Minibinder designs against ribosomal protein eL27

The target is large ribosomal subunit protein eL27 from Theria.

Target sequence: MGKFMKPGKVALVLAGHYSGGKAIIMKNIDDGTSDRPYSHSLVAGIDCYPRKAIAAMGKKKIAKRSKIKSFVTVYNYNHLMPTRYSVDIPLNKTVISKDVFRDPALKRKARREVKVKFEERYKTGKNKWFFQKLWF

Starting binder sequence: DEDSEDEEEEKEFKIIQRVMKLYKKMMKKVRKEMAKEDSDEEKEKLLDKALAVLKKKYEEMLEEADAN

Predicted complex (target, then binder):
Amino acid sequence: MGKFMKPGKVALVLAGHYSGGKAIIMKNIDDGTSDRPYSHSLVAGIDCYPRKAIAAMGKKKIAKRSKIKSFVTVYNYNHLMPTRYSVDIPLNKTVISKDVFRDPALKRKARREVKVKFEERYKTGKNKWFFQKLWF
Amino acid sequence: DEDSEDEEEEKEFKIIQRVMKLYKKMMKKVRKEMAKEDSDEEKEKLLDKALAVLKKKYEEMLEEADAN
Repeated sequence: MGKFMKPGKVALVLAGHYSGGKAIIMKNIDDGTSDRPYSHSLVAGIDCYPRKAIAAMGKKKIAKRSKIKSFVTVYNYNHLMPTRYSVDIPLNKTVISKDVFRDPALKRKARREVKVKFEERYKTGKNKWFFQKLWF
Repeated sequence: DEDSEDEEEEKEFKIIQRVMKLYKKMMKKVRKEMAKEDSDEEKEKLLDKALAVLKKKYEEMLEEADAN
């Protein structure tokens, strides 16, 4: 059980606004909390996926295609399907936490931290599967 | 052992593609059933039941792949 729902694992989102997308598990709350009496996870994921760019494109077009829109949210375990993929993207857990939902400014900072780290990793060419939109 | 890593990613990717195709078909049916319900609680129950079935199918596909 914990083998599949571990921080750093990539999970597929199966419900809600971001359904069909991929997210990284940041923190698991296996026994729930008083306000969420079910197992839930803090996740950071991709809302808008980057598109492939080739050297023949102009610099402006390449930059536009490399942009990533991220999200940070909490999901019920039932709404996530963990995969065997793991990523080692260095997300700052101090910035990206459940406490950010109390303050819109903290939430915006968390989303930006995720966006910056995802775009940095995407530009290296590593973890290609994570940045590839699933089509189905 | 770099080629081995790519093969494992491709193998699981194919399984995920299959599961997500099933997800698409299942969700079309589930959304129709949910639209018939008046209660948000019943809608969520239908969704959760369908998602549990999908996740069990995914686990079964992974186990079959491991056995082969």

Every structure and outcome here is a computed prediction, and none is a laboratory measurement.

For the I16F/M20T/L51W variant, predicted binding affinity declines sharply from that of the starting binder, which remains the working design. The binder's Ile16 lies against the target's Thr83, Tyr85 and Leu134, whereas phenylalanine reaches only Thr83. Thr20 touches the target's Leu134 but gives up methionine's contacts with Leu12 and Phe136. Trp51 adds the target's Ala15, while the binder's Glu44 loses its hydrogen bond to the target's His79. The new shapes seem to fit this largely nonpolar surface less well.

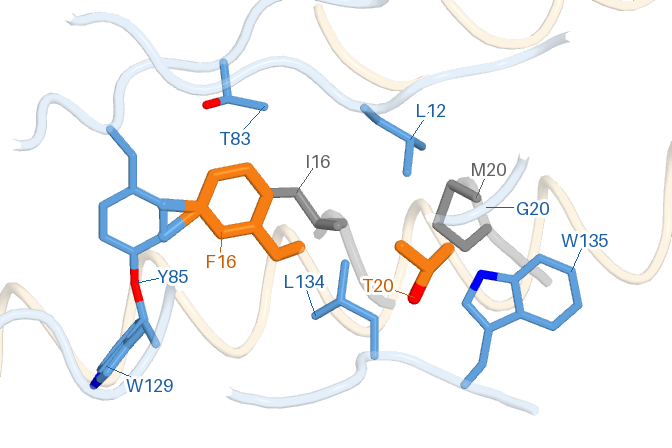
I16F and M20T near the target's Leu12, Thr83, Tyr85 and Leu134, with old side chains in gray, new ones in orange and target residues in blue. Throughout, dashed lines are the polar contacts of just the one model drawn; the description keeps to bonds found in a majority of the models.

The E9L/K55V/Y58Q variant's predicted grip on the target is far looser than before. No reliable bound arrangement emerges, so only the old contacts offer clues. The binder's Lys55 donates hydrogen bonds to the target backbone at Tyr77 and Leu80, which a valine side chain cannot do. Glutamine also removes the ring that Tyr58 rests on the target's Met81, and leucine replaces Glu9 beside the target's Tyr85.

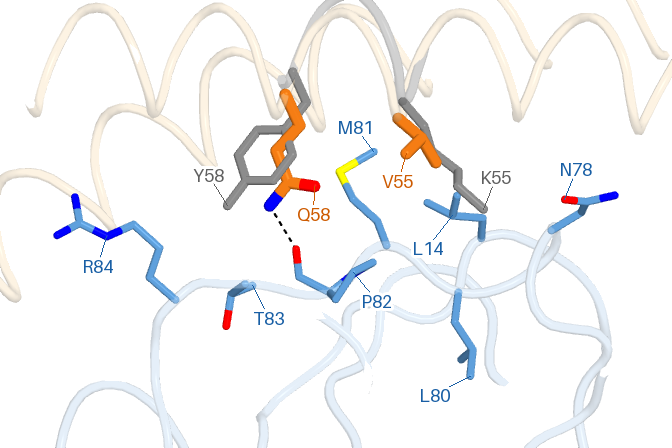
K55V and Y58Q with the target's Leu14, Leu80 and Met81.

Y23Q/K24E/Y58F is predicted to impair binding. Gln23 keeps tyrosine's hydrogen bond to the backbone of the target's Leu14 and adds one to Ser19, but loses the ring's packing against Leu14 and Phe136. Glu24 also lets go of the target's Phe136, while Phe58 still covers its Met81. The added polar contact appears not to make up for the lost nonpolar ones.

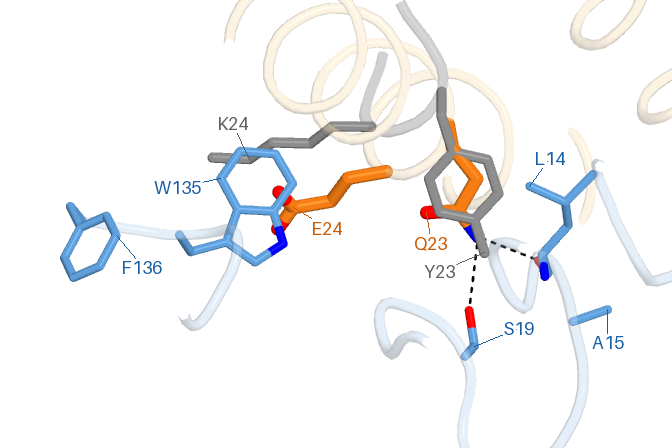
Y23Q and K24E with the target's Leu14, Ser19 and Phe136.

As a result of F13Q/M20I/Y58K, computed affinity decreases steeply, and the binder has no dependable placement. In the working design, Met20 reaches the target's Leu12 and Phe136, Tyr58 lies on its Met81, and Phe13 has a backbone hydrogen bond with its Tyr85. Exchanging both rings for polar side chains, and flexible methionine for a shorter branched one, plausibly erodes the hydrophobic face.

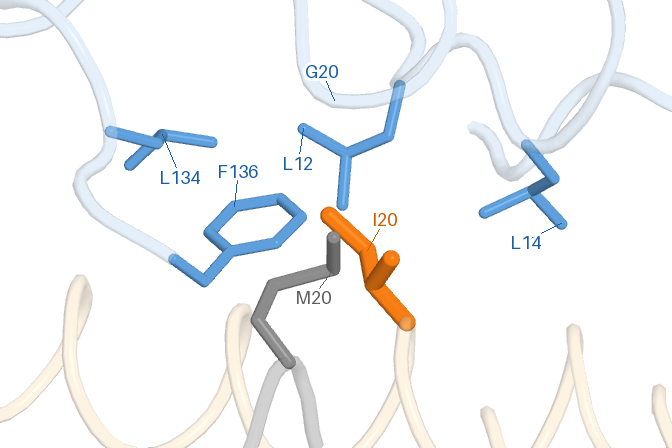
M20I with the target's Leu12, Leu14 and Phe136.

For the M20I/K24W/Y58I variant, modelled affinity declines heavily, again without a trustworthy complex. The binder's Met20 and Lys24 both lie against the target's Phe136, and Tyr58 against its Met81. All the replacements are hydrophobic, so nonpolar character alone does not seem to be enough. Isoleucine branches close to the backbone and tryptophan is bulky, and either could spoil the fit.

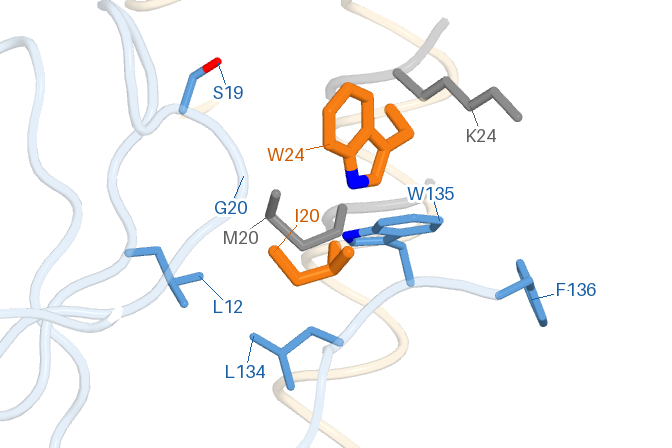
M20I and K24W with the target's Leu12, Trp135 and Phe136.

The I16S/K21R/L51A variant's expected grip is looser than the working design's. Ser16 touches the target's Trp129 in place of Thr83, Tyr85 and Leu134. Ala51 only grazes the target's Leu14 and Asn78, where leucine sits firmly on Leu14 and His79. Arg21, like the lysine before it, hardly reaches the target's Phe136. Shrinking the two aliphatic side chains likely leaves the interface underfilled.

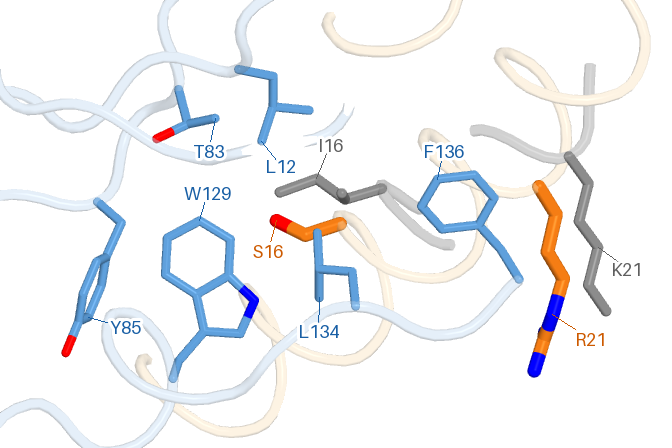
I16S and K21R with the target's Thr83, Tyr85, Trp129 and Phe136.

E9L/D48N/L62M is predicted to improve binding by a wide margin, and it becomes the working design with all three replacements. Leu9 lies against the ring of the target's Tyr85, a suitable partner for a nonpolar side chain, although the backbone hydrogen bond at this position is gone. Neutral Asn48 settles against the target's Asn78, which aspartate only brushes. Met62 takes over leucine's contact with the target's Arg84, and the binder's Glu59 picks up the target's Met1. These modest shifts do not fully explain so large a gain, and no one replacement can be credited.

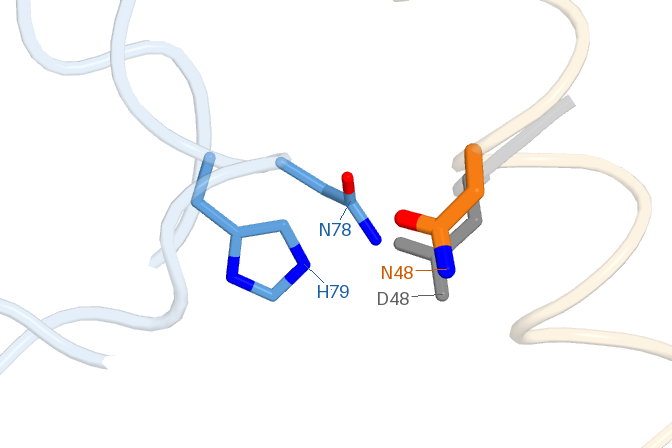
D48N with the target's Asn78 and His79.

As a result of E2S/M34Q/D38G, predicted affinity holds about level, and the replacements are not kept. The binder's positions 2 and 38 lie in loops and position 34 in its first helix. None has a lasting contact with the target before or after, which fits the neutral outcome.

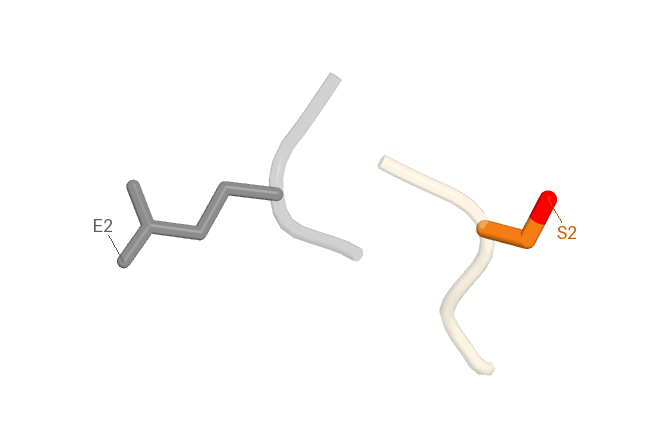
E2S with the old binder laid onto the new pose, and no target residue close enough to be drawn.

For the E5D/N48H/L51P variant, computed affinity declines greatly. His48 forms a hydrogen bond with the target's Asn78, but Pro51 abandons Leu14 and His79 of the target and touches Asn78 instead. Proline lacks the backbone NH that a helix needs, so it may distort the binder's second helix. The binder's Glu44 also loses its hydrogen bond to the target's His79. Position 5 stays clear of the target.

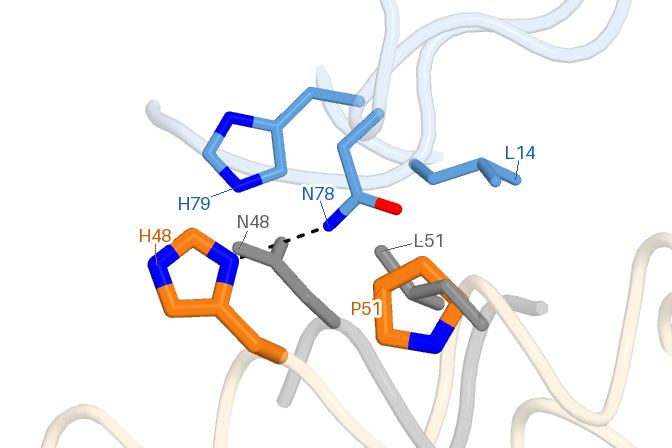
L51P and N48H with the target's Leu14, Asn78 and His79.

The D3G/L9V/M20L variant's modelled grip is looser than before. Leu20 keeps the target's Leu12 and Phe136 but trades Leu14 for Leu134. Val9 stays on the target's Tyr85 and adds Trp129, and Gly3 loses aspartate's faint touch on the target's Lys128. The contacts give no clear cause, though methionine's longer, unbranched chain may suit position 20 better.

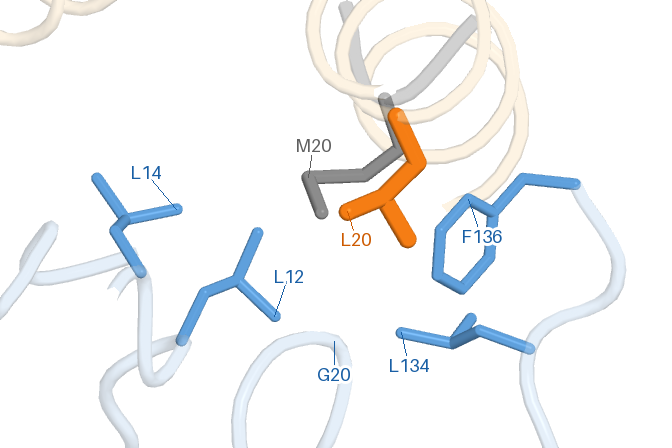
M20L with the target's Leu12, Leu14, Leu134 and Phe136.

E12N/Q17V/L51T is expected to impair binding severely. The binder's Glu12 lies along the target's Arg84 and hydrogen-bonds to its backbone, while the shorter asparagine scarcely reaches it. Val17 cannot reproduce glutamine's hydrogen bond to the backbone of the target's Trp135. Thr51 keeps the target's Leu14 and bonds to the backbone of Asn78, but leaves His79. The binder's Lys55 loses its own bond to that Asn78 backbone, so threonine's new bond may bring little net benefit.

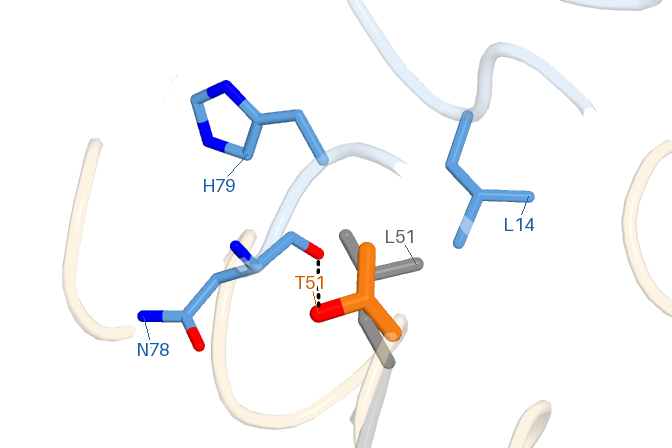
L51T with the target's Leu14, Asn78 and His79.

As a result of F13A/K55A/M62L, expected affinity decreases. Lys55 hydrogen-bonds to the target backbone at Tyr77, Asn78 and Leu80 and lies against Met1 and Met81, and alanine retains none of this. Backbone carbonyls are natural partners for lysine's charged tip. Ala13 also largely withdraws from the target's Tyr85 and Trp129, while Leu62 still meets its Arg84. The two truncations are the likeliest cause.

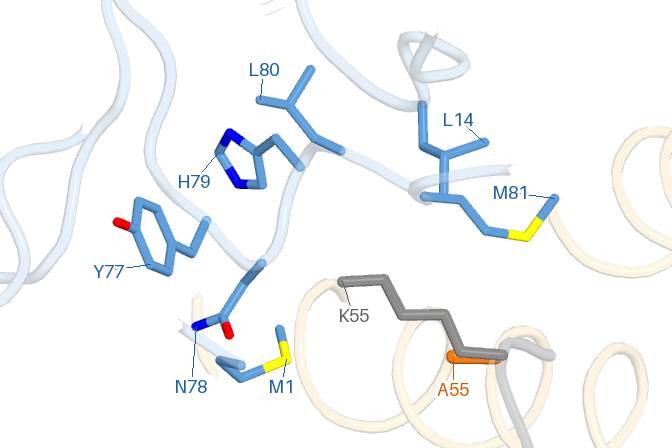
K55A with the target's Tyr77, Asn78, Leu80 and Met81.

For the E12H/Q17K/N48F variant, predicted affinity declines substantially. His12 makes only glancing contact with the target's Arg84, and Lys17 gives up the hydrogen bond to the target's Trp135 with nothing in return. Phe48 touches the target's Asn78 as asparagine does. The binder's Met20 and Tyr23 also slip off the target's Leu14 and Phe136 respectively, suggesting a poorer seating of the first helix.

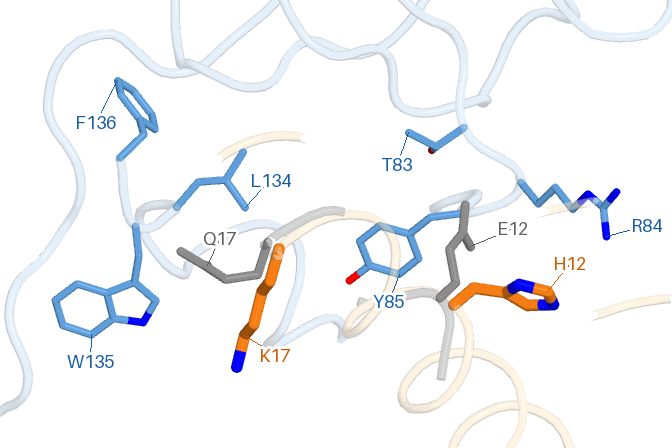
E12H and Q17K with the target's Arg84 and Trp135.

The L9Q/E12D/Y23D variant's computed grip is much looser than before, and no convincing complex forms. Asp23 puts a short, charged side chain where tyrosine covers the target's hydrophobic Leu14 and Phe136, and burying that charge would be costly. Gln9 offers the target's Tyr85 a more polar neighbor, and Asp12 has less reach toward its Arg84. Any of these could contribute.

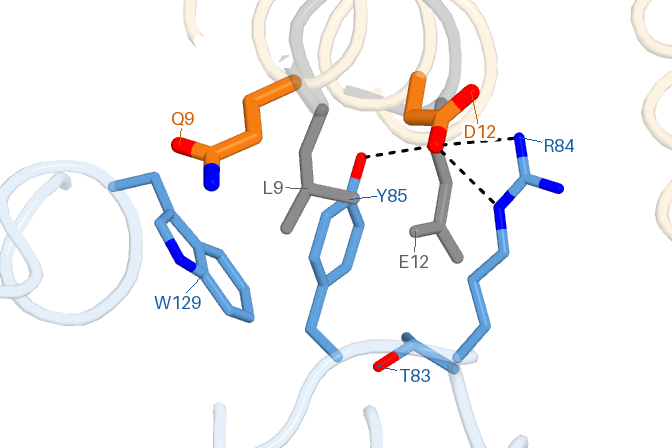
E12D and L9Q with the target's Arg84, Tyr85 and Trp129.

D6S/Q17V/M62L is predicted to impair binding. Val17 again forfeits the hydrogen bond to the backbone of the target's Trp135, and the binder's Tyr23 comes off the target's Phe136. Position 6 has no stable target contact either way, and Leu62 keeps Arg84 of the target. The missing hydrogen bond is a plausible cause, but M62L also appears in an earlier weaker design and may carry a cost of its own.

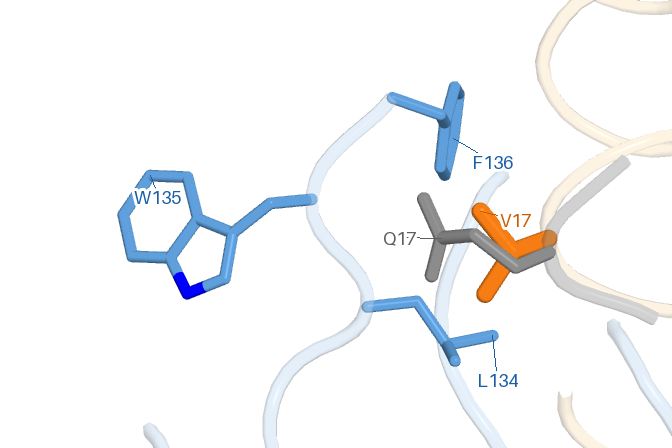
Q17V with the target's Leu134, Trp135 and Phe136.

As a result of I16Y/V19F/E59W, modelled affinity decreases sharply. The larger side chains do find partners on the target: Tyr16 adds a hydrogen bond to the Arg84 backbone, Phe19 extends from Met81 to Leu12 and Leu14, and Trp59 moves from Met1 to Phe4. However, the binder's Glu12 and Gln17 lose their hydrogen bonds to the target backbone, and Met20 leaves the target's Leu12. The rings seem to displace existing interactions.

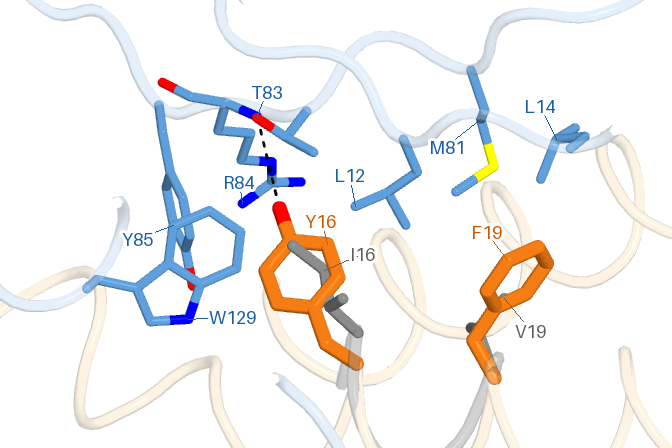
I16Y and V19F with the target's Leu12, Leu14, Met81 and Arg84.

For the E12S/F13P/N48A variant, expected affinity declines markedly. Ser12 leaves the target's Arg84 for Tyr85, and Ala48 is almost out of reach of the target's Asn78. Pro13 still touches the target's Tyr85 and Trp129, but a proline here may bend or fray the binder's first helix. Farther along that helix, Tyr23 loses the target's Phe136.

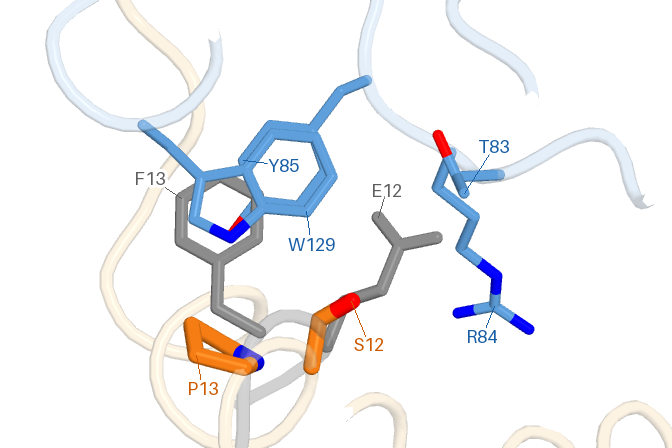
E12S and F13P with the target's Arg84, Tyr85 and Trp129.

The L9I/E12R/L51F variant's predicted grip is far looser than before, with no reliable binding geometry. Arg12 would bring a positive charge next to the target's Arg84, and Phe51 may be too large for leucine's place against the target's Leu14 and His79. Ile9 is a milder change beside the target's Tyr85. Without a dependable complex, these explanations are tentative.

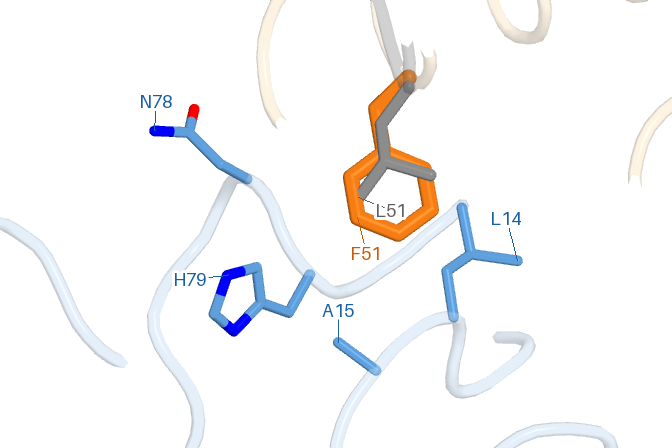
L51F with the target's Leu14, Asn78 and His79, the variant laid onto the earlier design's pose.

E5K/E12I/E37V is expected to improve binding, and it becomes the working design. Ile12 loses glutamate's hydrogen bond but still lies against the target's Arg84, and the binder's Ile16 gains the target's Leu12. The designs with Asn, His, Asp, Ser or Arg at position 12 all fare badly, so packing against arginine's aliphatic stem may matter more than the hydrogen bond. Lys5 and Val37 sit in loops without steady target contacts, but their share of the gain cannot be separated out.

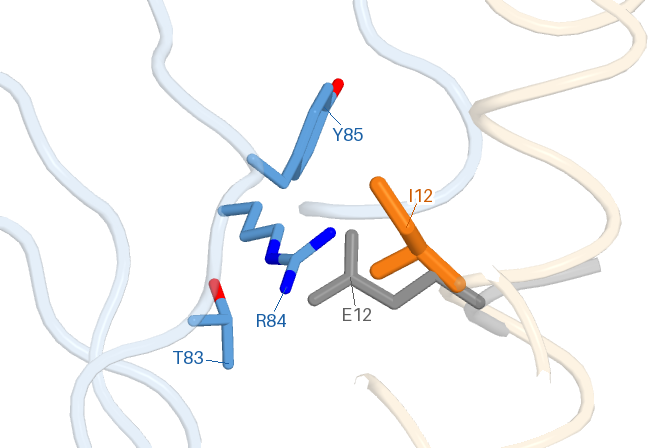
E12I with the target's Thr83, Arg84 and Tyr85.

The best design overall carries E5K/E9L/E12I/E37V/D48N/L62M. It is predicted to bind far better than the starting binder, with a confidently modelled interface.

Final binder sequence: DEDSKDEELEKIFKIIQRVMKLYKKMMKKVRKEMAKVDSDEEKEKLLNKALAVLKKKYEEMMEEADAN

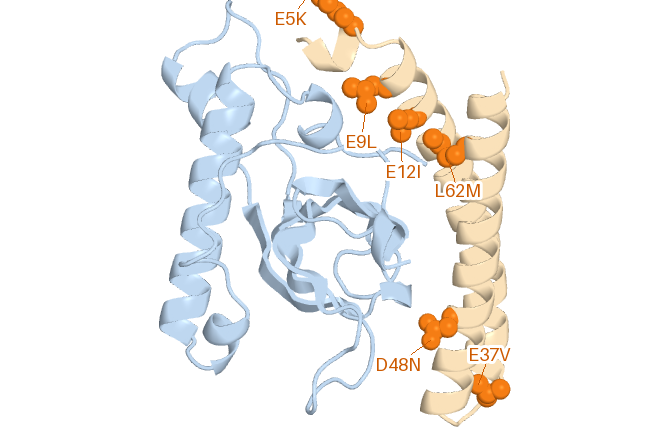
The whole final complex, with the target in pale blue, the binder in pale orange and the side chains that differ from the start as orange spheres.

Against this target, the predictions favor a closely fitted nonpolar face supported by hydrogen bonds to the target backbone, though replacements were always tested in groups and each preference is an inference. On the binder's first helix, they favor leucine at 9 and phenylalanine at 13 against the target's Tyr85, and isoleucine at 12 along its Arg84. Medium or small aliphatic residues, Ile16 and Val19, suit the target's Thr83 and Met81. Flexible Met20 and aromatic Tyr23 cover the target's Leu14 and Phe136, while Gln17 and Lys24 bond to its backbone at Trp135 and Phe136.

On the second helix, they favor leucine at 51 against the target's Leu14 and His79, and lysine at 55 to reach the target backbone at Tyr77, Asn78 and Leu80. The binder's Asn48 sits on the target's Asn78, Tyr58 on its Met81 and Met62 on its Arg84. The binder's Glu44 and Asp66, never varied, add a hydrogen bond to the target's His79 and a salt bridge to its Arg84.

The predictions disfavor proline within either helix, bulky rings at binder positions 16, 19 and 51, and small side chains at 13, 16, 51 and 55. They also go against short polar or positively charged residues at 12, branched ones at 20, and loss of the ring at 23 or 58. An added hydrogen bond is not expected to help when it displaces good packing.